The target is an NAD(P)/FAD-dependent oxidoreductase from Microbacterium.

Target sequence: MSVTSVLVAGAGPRGFAASTAFARRGLEVALVERGRERPGDGELEPGGDVRLELTLVGAVDVDSHVEAELSNGRVENYDAIVIADGRAAEQVAAGASSHRVFVLGDADDIEALADRVIRGGAQSPR

Starting nanobody, numbered sequentially along the chain: QVQLQESGGGLVQPGGSLRLSCAASGLVDSIFATGWFRQAPGKEREFVAMILQRIGMTDYADSVKGRFTISRDNGKNTVYLQMDSLKPEDTAVYYCAAALEYTDDFSDPDNYDSWGQGTQVTVSS

Computed backbone of the complex, before any changes:
Amino acid sequence: MSVTSVLVAGAGPRGFAASTAFARRGLEVALVERGRERPGDGELEPGGDVRLELTLVGAVDVDSHVEAELSNGRVENYDAIVIADGRAAEQVAAGASSHRVFVLGDADDIEALADRVIRGGAQSPR
Amino acid sequence: QVQLQESGGGLVQPGGSLRLSCAASGLVDSIFATGWFRQAPGKEREFVAMILQRIGMTDYADSVKGRFTISRDNGKNTVYLQMDSLKPEDTAVYYCAAALEYTDDFSDPDNYDSWGQGTQVTVSS
């Protein structure tokens, strides 16, 4: 099983940089941002998707993927979720497996995180 | 508009169990989250548990984690609180509440838009 799709919640500079790092690795990336302004160059093609005025409300790991509920009430499926809006995993994805839900902290190395996300989804957690 | 009605409260001995129900009516498809809160005499209303209506993600206050379980039916019109290993400290009026809009903090009662009338739970020997 490989990670092919990722949701990044929060498009501050680090969230946008993480999205770019995933896109360079060939993943389909969805980037959601509460604000109305596009935060960067928007160079997430191909497979990139930047969506404004949208927030991750919660997520549940259902073994094969993560179900993500967005602030517009839609539920979407991803292989992994990266929380980049300052919230802890417990606030957004209580009970979710740590191998599919990641937090991008201020001190994290973005390239190393992207590698971990891709490796984490490839593991067979049972 | 959403109306909520609790049921299932009562008197139980320490170590016992009760199951509370929260039946929703009205614009039930507008519910983002359902929460349970409780209020003991002379205390502030406190968070017990919540569930996201659409995906079933749950969260619990530390004081009840491992003893209480929140769940929903397939129709999403009724939310349950299974309370096991009850203690005298769990004695309170229990309220269910519905959040109709997104919030960053579902443990805050101010973020819930509709409230039930409450059901009394008494844990006494």
């Amino acid at each position: 099983m490989s990670v092919t799709s990722v949701l990044v919640a929060g498009a501050g500079p680090r969230g946008f940089a993480a999205s770019t790092a995933f896109a360079r690795r060939g993943l389909e990336v969805a980037l959601v941002e509460r604000g109305r302004e596009r935060p960067g160059d928007g160079e997430l093609e191909p497979g990139g998707d930047v969506r404004l005025e949208l927030t991750l409300v919660g997520a549940v790991d259902v073994d094969s993927h993560v179900e993500a509920e967005l602030s517009n009430g839609r539920v979407e499926n991803y292989d992994a979720i990266v929380i980049a809006d300052g919230r802890a995993a417990e606030q957004v994805a209580a009970g979710a497996s740590s191998h599919r839900v990641f937090v991008l902290g201020d001190a994290d190395d973005i390239e190393a995180l992207a590698d971990r996300v891709i490796r984490g989804g490839a593991q067979s957690p049972r | 508009q959403v109306q909520l009605q609790e049921s299932g409260g009562g008197l139980v001995q320490p170590g016992g169990s009760l199951r509370l129900s929260c039946a929703a009516s009205g614009l039930v498809d507008s519910i983002f989250a359902t929460g349970w809160f409780r209020q003991a005499p002379g205390k502030e209303r406190e968070f017990v548990a919540m569930i996201l209506q659409r995906i079933g993600m749950t969260d619990y206050a530390d004081s009840v984690k491992g003893r209480f379980t929140i769940s929903r039916d397939n129709g999403k019109n009724t939310v349950y609180l299974q309370m096991d290993s009850l203690k005298p400290e769990d004695t309170a009026v229990y309220y269910c509440a519905a959040a109709l809009e997104y919030t960053d903090d579902f443990s805050d009662p101010d973020n819930y838009d509709s409230w039930g009338q409450g059901t009394q739970v008494t844990v006494s020997s």

Every structure and binding effect here is inferred by computation, and none has been observed in an experiment.

## Trial 1: R54V

With R54V, the binder is predicted to hold the target far less firmly than the starting design, our first baseline. The binder's R54, in CDR2, forms a salt bridge with target E69 and lies against G73 and V75. With valine, no reliable pose emerges, probably because a short, neutral side chain supplies neither the reach nor the charge.

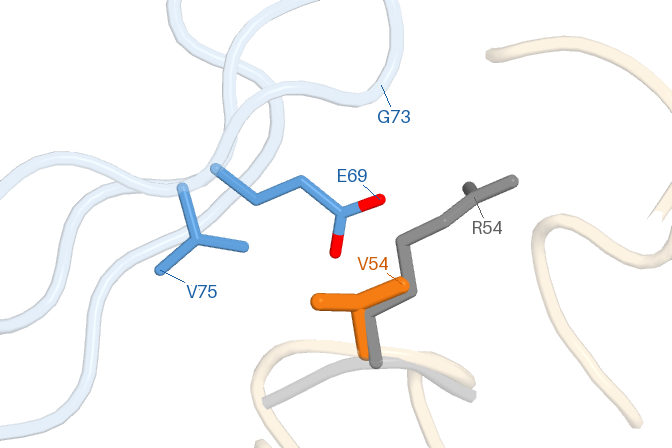
R54V overlaid on the baseline pose, with the old side chain gray, the new one orange and target E69, G73 and V75 blue. Each close-up shows one of several predicted models, with close polar atoms joined by dashes; the text goes by what most predictions agree on, which may be fewer bonds.

## Trial 2: L52R and M57T

The predicted affinity conferred by L52R and M57T trails the baseline's badly. In CDR2, L52 touches target V57, while the binder's M57 covers target G58, V60, V92 and A93. One swap brings charge to a nonpolar contact and the other shortens a flexible hydrophobic side chain. Either could explain why the binder finds no convincing placement.

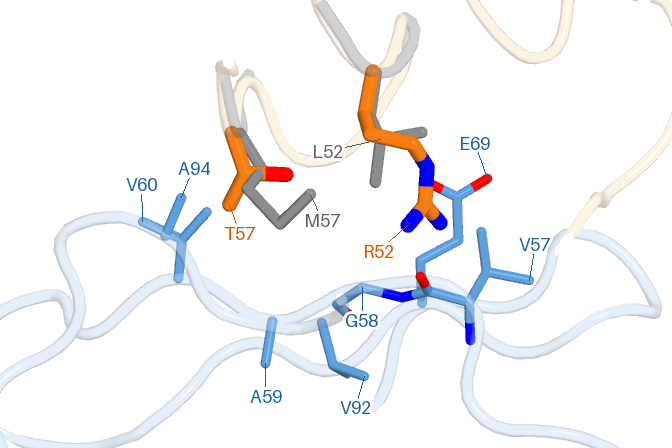
L52R and M57T overlaid on the baseline pose, near target V57, G58, V60 and V92.

## Trial 3: R54N

Here's my read on the prediction for R54N: probably a loss in affinity, though a smaller one than with valine. Asparagine can hydrogen bond, but it is short and uncharged, and the pose is again uncertain. Polarity alone seems a poor substitute for arginine's salt bridge to target E69.

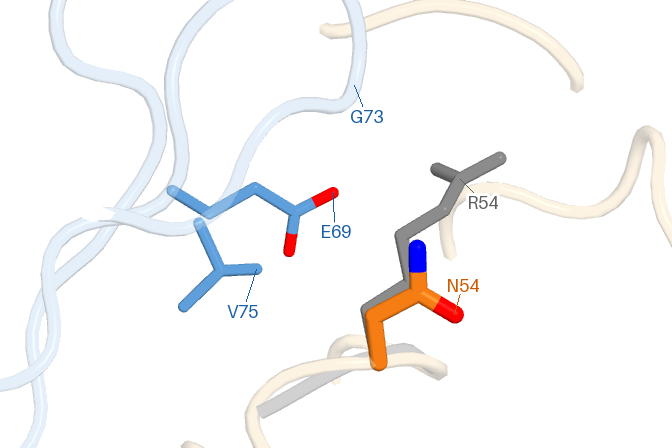
R54N overlaid on the baseline pose, beside target E69, G73 and V75.

## Trial 4: L52E

Against the target, the L52E form is predicted to perform far worse than the baseline. Leucine's nonpolar contact with target V57 gives way to a complex that can't be modelled with confidence. A carboxylate is costly to bury against valine, and the nearby target E69 may repel it too.

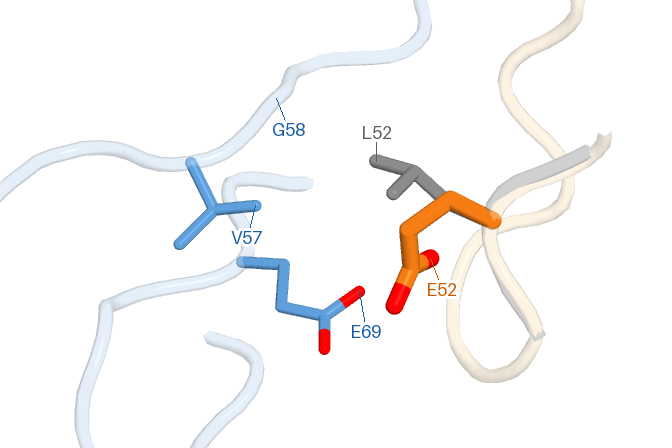
L52E overlaid on the baseline pose, near target V57, G58 and E69.

## Trial 5: R54G

With R54G, the binder's expected hold on the target is much weaker. Glycine removes the whole side chain that met target E69, G73 and V75, and leaves no dependable binding geometry. It may also loosen CDR2 by giving the backbone more freedom.

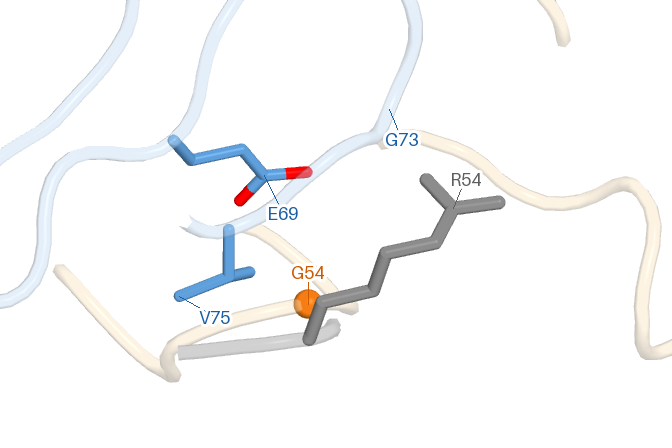
R54G, with target E69, G73 and V75.

## Trial 6: L52Y and R54S

The computed affinity of the L52Y and R54S pair falls far short of the baseline's. Tyrosine puts a bulky ring where leucine met target V57, and serine gives up the charge that paired with target E69. No clear pose results. The earlier swaps at 54 make serine a plausible culprit, so this says little about tyrosine alone.

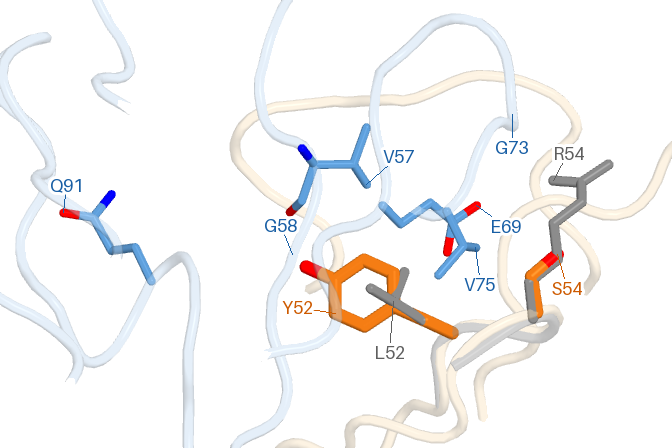
L52Y and R54S overlaid on the baseline pose, near target V57, E69, G73 and V75.

## Trial 7: F32W and L52T

My read on F32W with L52T, as modelled: probably a large loss in affinity. The binder's F32, in CDR1, rests against target V57, E69, S71 and G73, and L52 shares the V57 contact. The variant has no trustworthy pose. Tryptophan may crowd this patch, or the smaller, more polar threonine may support it poorly.

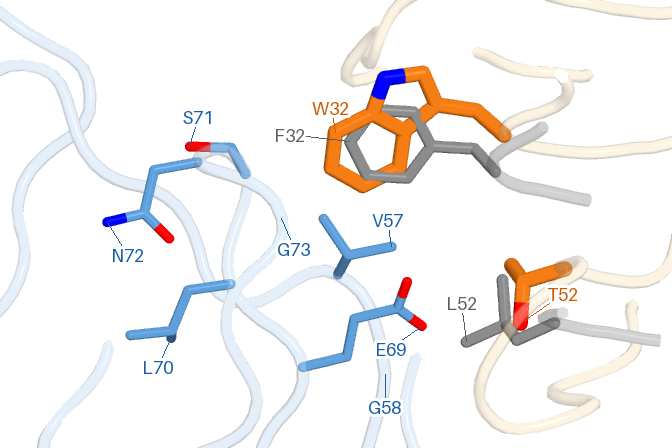
F32W and L52T, near target V57, E69, S71 and G73.

## Trial 8: R54K and D110E

Against the target, the form with R54K and D110E is predicted to perform better than the baseline. Lysine still lies along target E69 and V75, but trades arginine's salt bridge for a hydrogen bond to the backbone of target G73. Elsewhere, the binder's M57 gains a contact with target G95, and its F106 one with Q91.

Position 110, in CDR3, makes no lasting target contact with either acid. That makes lysine the easier explanation, but the two swaps aren't separated. Both carry forward into the new baseline.

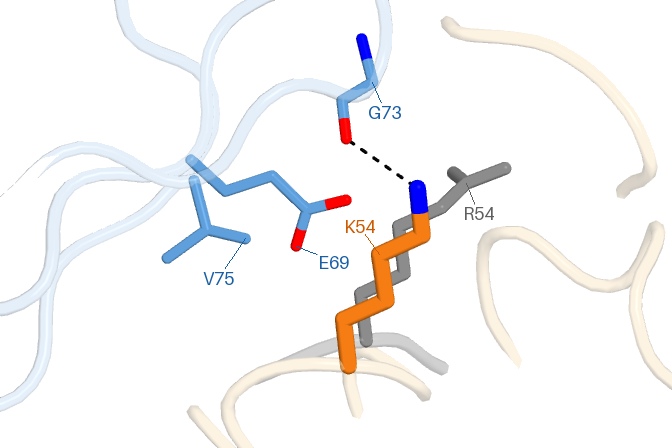
R54K, with target E69, G73 and V75.

## Trial 9: K54R and F106L

With K54R and F106L, the binder is modelled as holding the target far less firmly. The first swap undoes the lysine that bonds to target G73, and the second removes the CDR3 ring lying against target V57 and Q91. The placement becomes uncertain. Arginine was workable in the starting design, so I suspect the lost ring contributes, though neither swap is isolated.

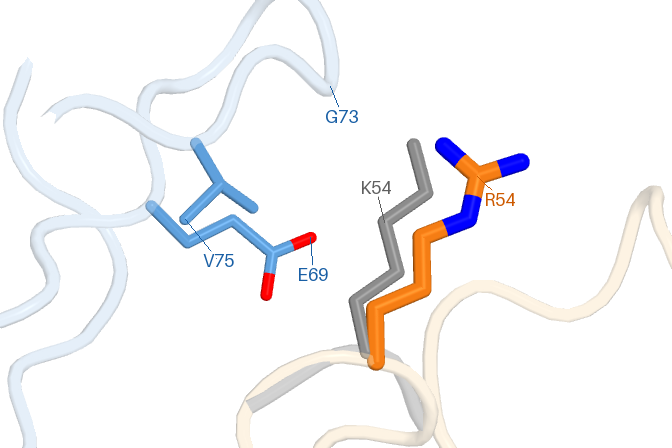
K54R overlaid on the baseline pose, beside target E69, G73 and V75.

## Trial 10: I55H and T103S

The predicted affinity conferred by I55H and T103S is far below the baseline's. The binder's I55, in CDR2, sits on target G58, A59, V60, E69 and V75, whereas T103, in CDR3, only grazes Q91. No credible pose is found. A flat, polar histidine seems ill suited to that largely nonpolar strand surface, but the serine can't be cleared.

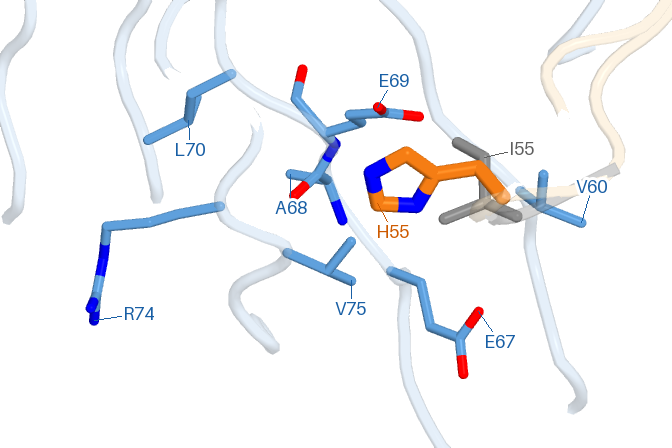
I55H overlaid on the baseline pose, near target V60, E67, E69 and V75.

## Trial 11: T58W

Here's my read on the T58W prediction: probably a steep drop in affinity. The binder's T58, in CDR2, just brushes target G95, yet with tryptophan the pose is unresolved. The contacts don't explain this, though the large ring might disturb the nanobody's own CDR2 shape.

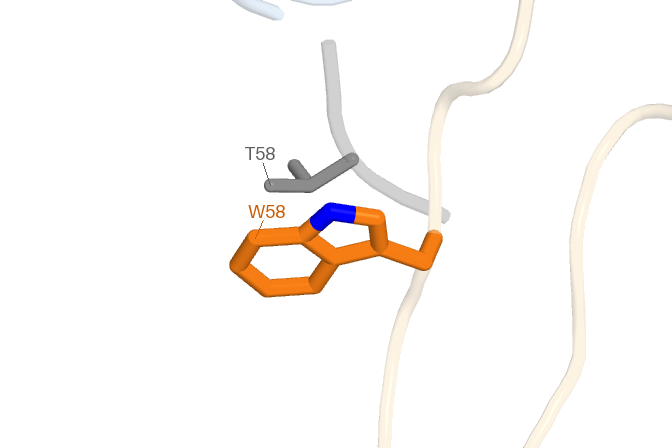
T58W, with no target residue close enough to be drawn.

## Trial 12: F106Q

Against the target, the F106Q form is expected to do worse than the baseline. Phenylalanine contacts both target V57 and Q91, while glutamine loses V57 and hardly reaches Q91. A broad hydrophobic ring apparently fills this space better than a flexible amide.

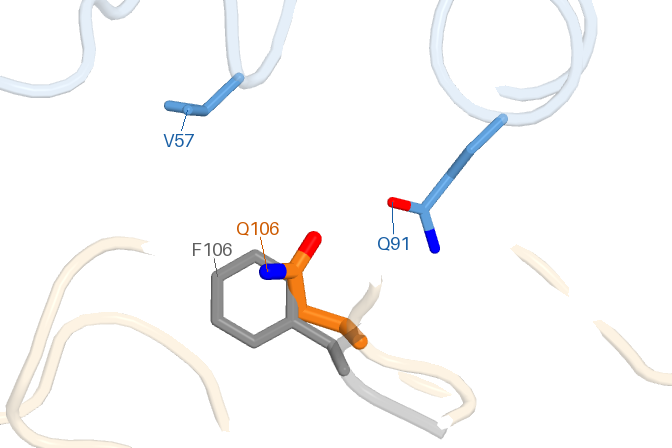
F106Q, with target V57 and Q91.

## Trial 13: Y102D

With Y102D, the binder's predicted grip on the target is far weaker. Y102, in CDR3, spreads across target T55, V57 and S71, and the aspartate variant can't be placed reliably. An acid might look attractive with target R34 nearby, but losing the ring's surface seems to outweigh any benefit from charge.

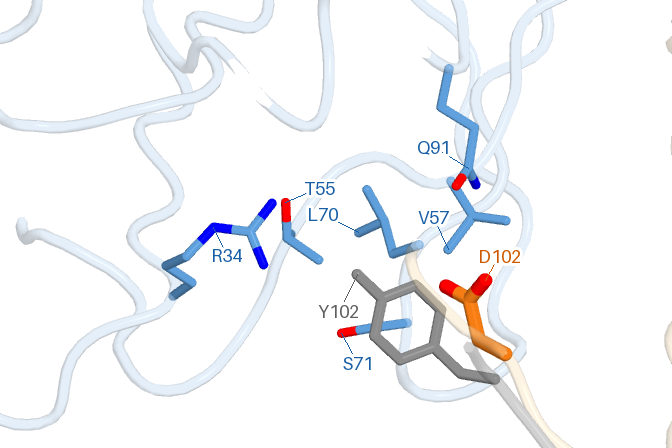
Y102D overlaid on the baseline pose, near target R34, T55, V57 and S71.

## Trial 14: D104L

The modelled affinity conferred by D104L trails the baseline's by a wide margin. D104, in CDR3, forms a salt bridge with target R34 and touches R87. Leucine leaves no well-defined pose, most likely because it offers those two arginines no countercharge.

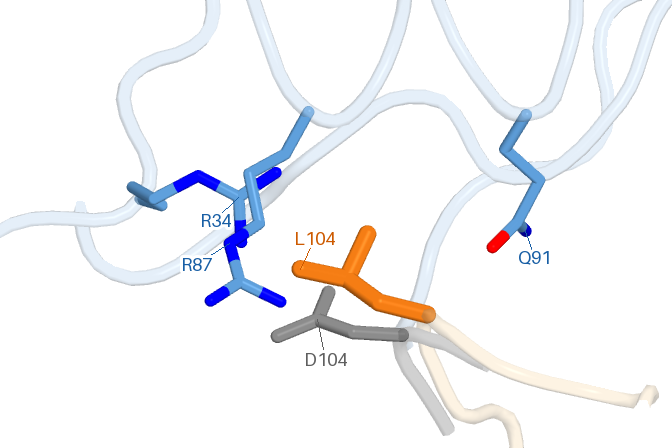
D104L overlaid on the baseline pose, near target R34, R87 and Q91.

## Trial 15: L52I and I55V

My read on L52I with I55V: probably a large loss in affinity, going by the prediction. Both swaps are conservative, yet the pose becomes doubtful. Isoleucine moves the branch point of the side chain facing target V57, and valine trims a carbon from the one covering target G58, A59, V60, E69 and V75. Shape seems to matter beyond hydrophobicity, at one position or both.

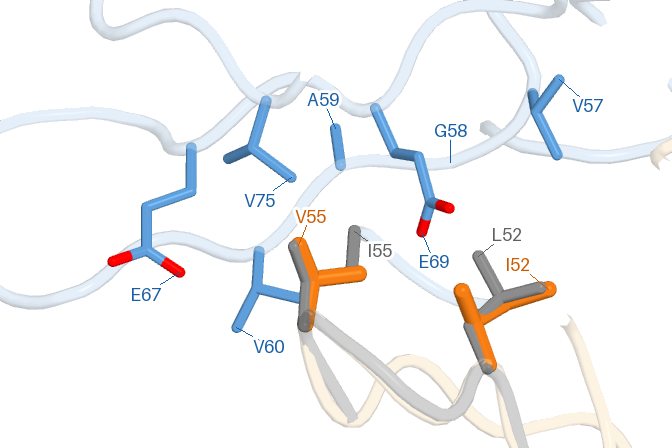
L52I and I55V overlaid on the baseline pose, near target V57, V60, E69 and V75.

## Trial 16: D59L

Against the target, the D59L form is predicted to outperform the baseline. The binder's D59, in CDR2, has no consistent target contact, but leucine reaches Q91 and A94 on a target helix. F106 also gains a backbone hydrogen bond to Q91, while the binder's M57 loses target V92. The gain plausibly comes from turning an unengaged charge into nonpolar contact. D59L joins the baseline.

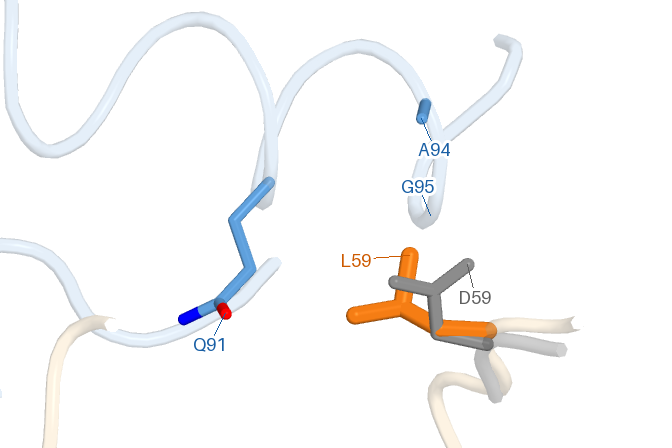
D59L, with target Q91, A94 and G95.

## Trial 17: F32V

With F32V, the binder is predicted to hold the target more firmly. That is surprising, because F32 touches target V57 and E69 and valine makes no stable contact at all. However, the binder's Y102 now lies against target E69 and G73 and hydrogen bonds to E69.

My inference is that the smaller residue makes room for the tyrosine. The rearrangement costs Y102 its contact with target T55, and both L52 and F106 theirs with target V57, but the trade appears worthwhile. F32V carries forward.

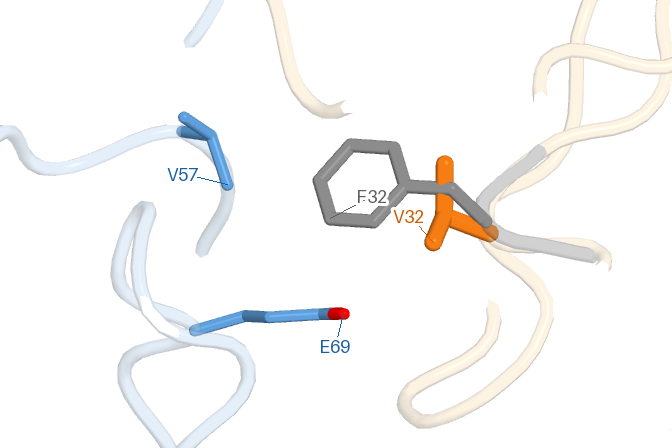
F32V, with target V57 and E69.

## Trial 18: K54Y

The expected affinity conferred by K54Y lags far behind the baseline's. Lysine runs along target E69 and V75 and donates a hydrogen bond to the G73 backbone, whereas tyrosine yields no convincing pose. Like the smaller neutral replacements, it suggests that this site wants a flexible chain with a positive tip.

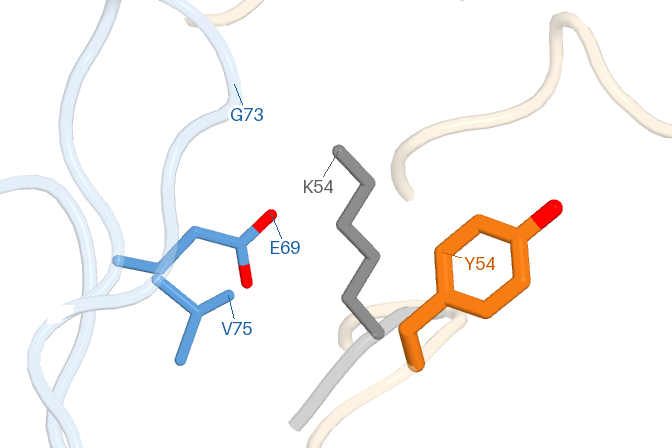
K54Y overlaid on the baseline pose, beside target E69, G73 and V75.

## What this target wants

The best design is the one from trial 17, carrying F32V, R54K, D59L and D110E. It is predicted to bind far better than the start, with a confidently modelled interface.

Final sequence: QVQLQESGGGLVQPGGSLRLSCAASGLVDSIVATGWFRQAPGKEREFVAMILQKIGMTLYADSVKGRFTISRDNGKNTVYLQMDSLKPEDTAVYYCAAALEYTDDFSDPENYDSWGQGTQVTVSS

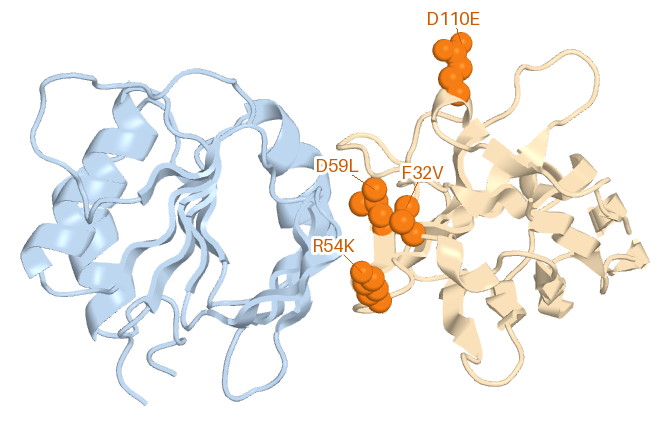
The final complex, with the target pale blue, the binder pale orange and the side chains that differ from the start as orange spheres.

In CDR2, the predictions favor a long, positive side chain at 54, beside target E69, G73 and V75. The best design uses lysine there, alongside E110, whose own contribution is unknown. Hydrophobic residues carry the neighboring surface: binder I55 on target G58, A59, V60, E69 and V75, binder M57 on target G58, A59 and G95, and binder L59 on target A94.

In CDR3, they favor tyrosine at 102, covering target V57, S71 and G73 and bonding to E69, apparently helped by a small residue at binder position 32. Position 104 wants an acid, which in the final model forms salt bridges with both target R34 and R87. F106 supplies a ring against target Q91, which also makes backbone hydrogen bonds with binder residues 103, 105 and 106.

The predictions argue against neutral residues at binder position 54, an acid at 52, tryptophan at 58, a hydrophobic replacement for D104 and losing the rings at 102 or 106. Every variant altering the binder's L52, I55 or M57 also fares badly, although most carry two swaps, so leaving those three alone is the cautious choice.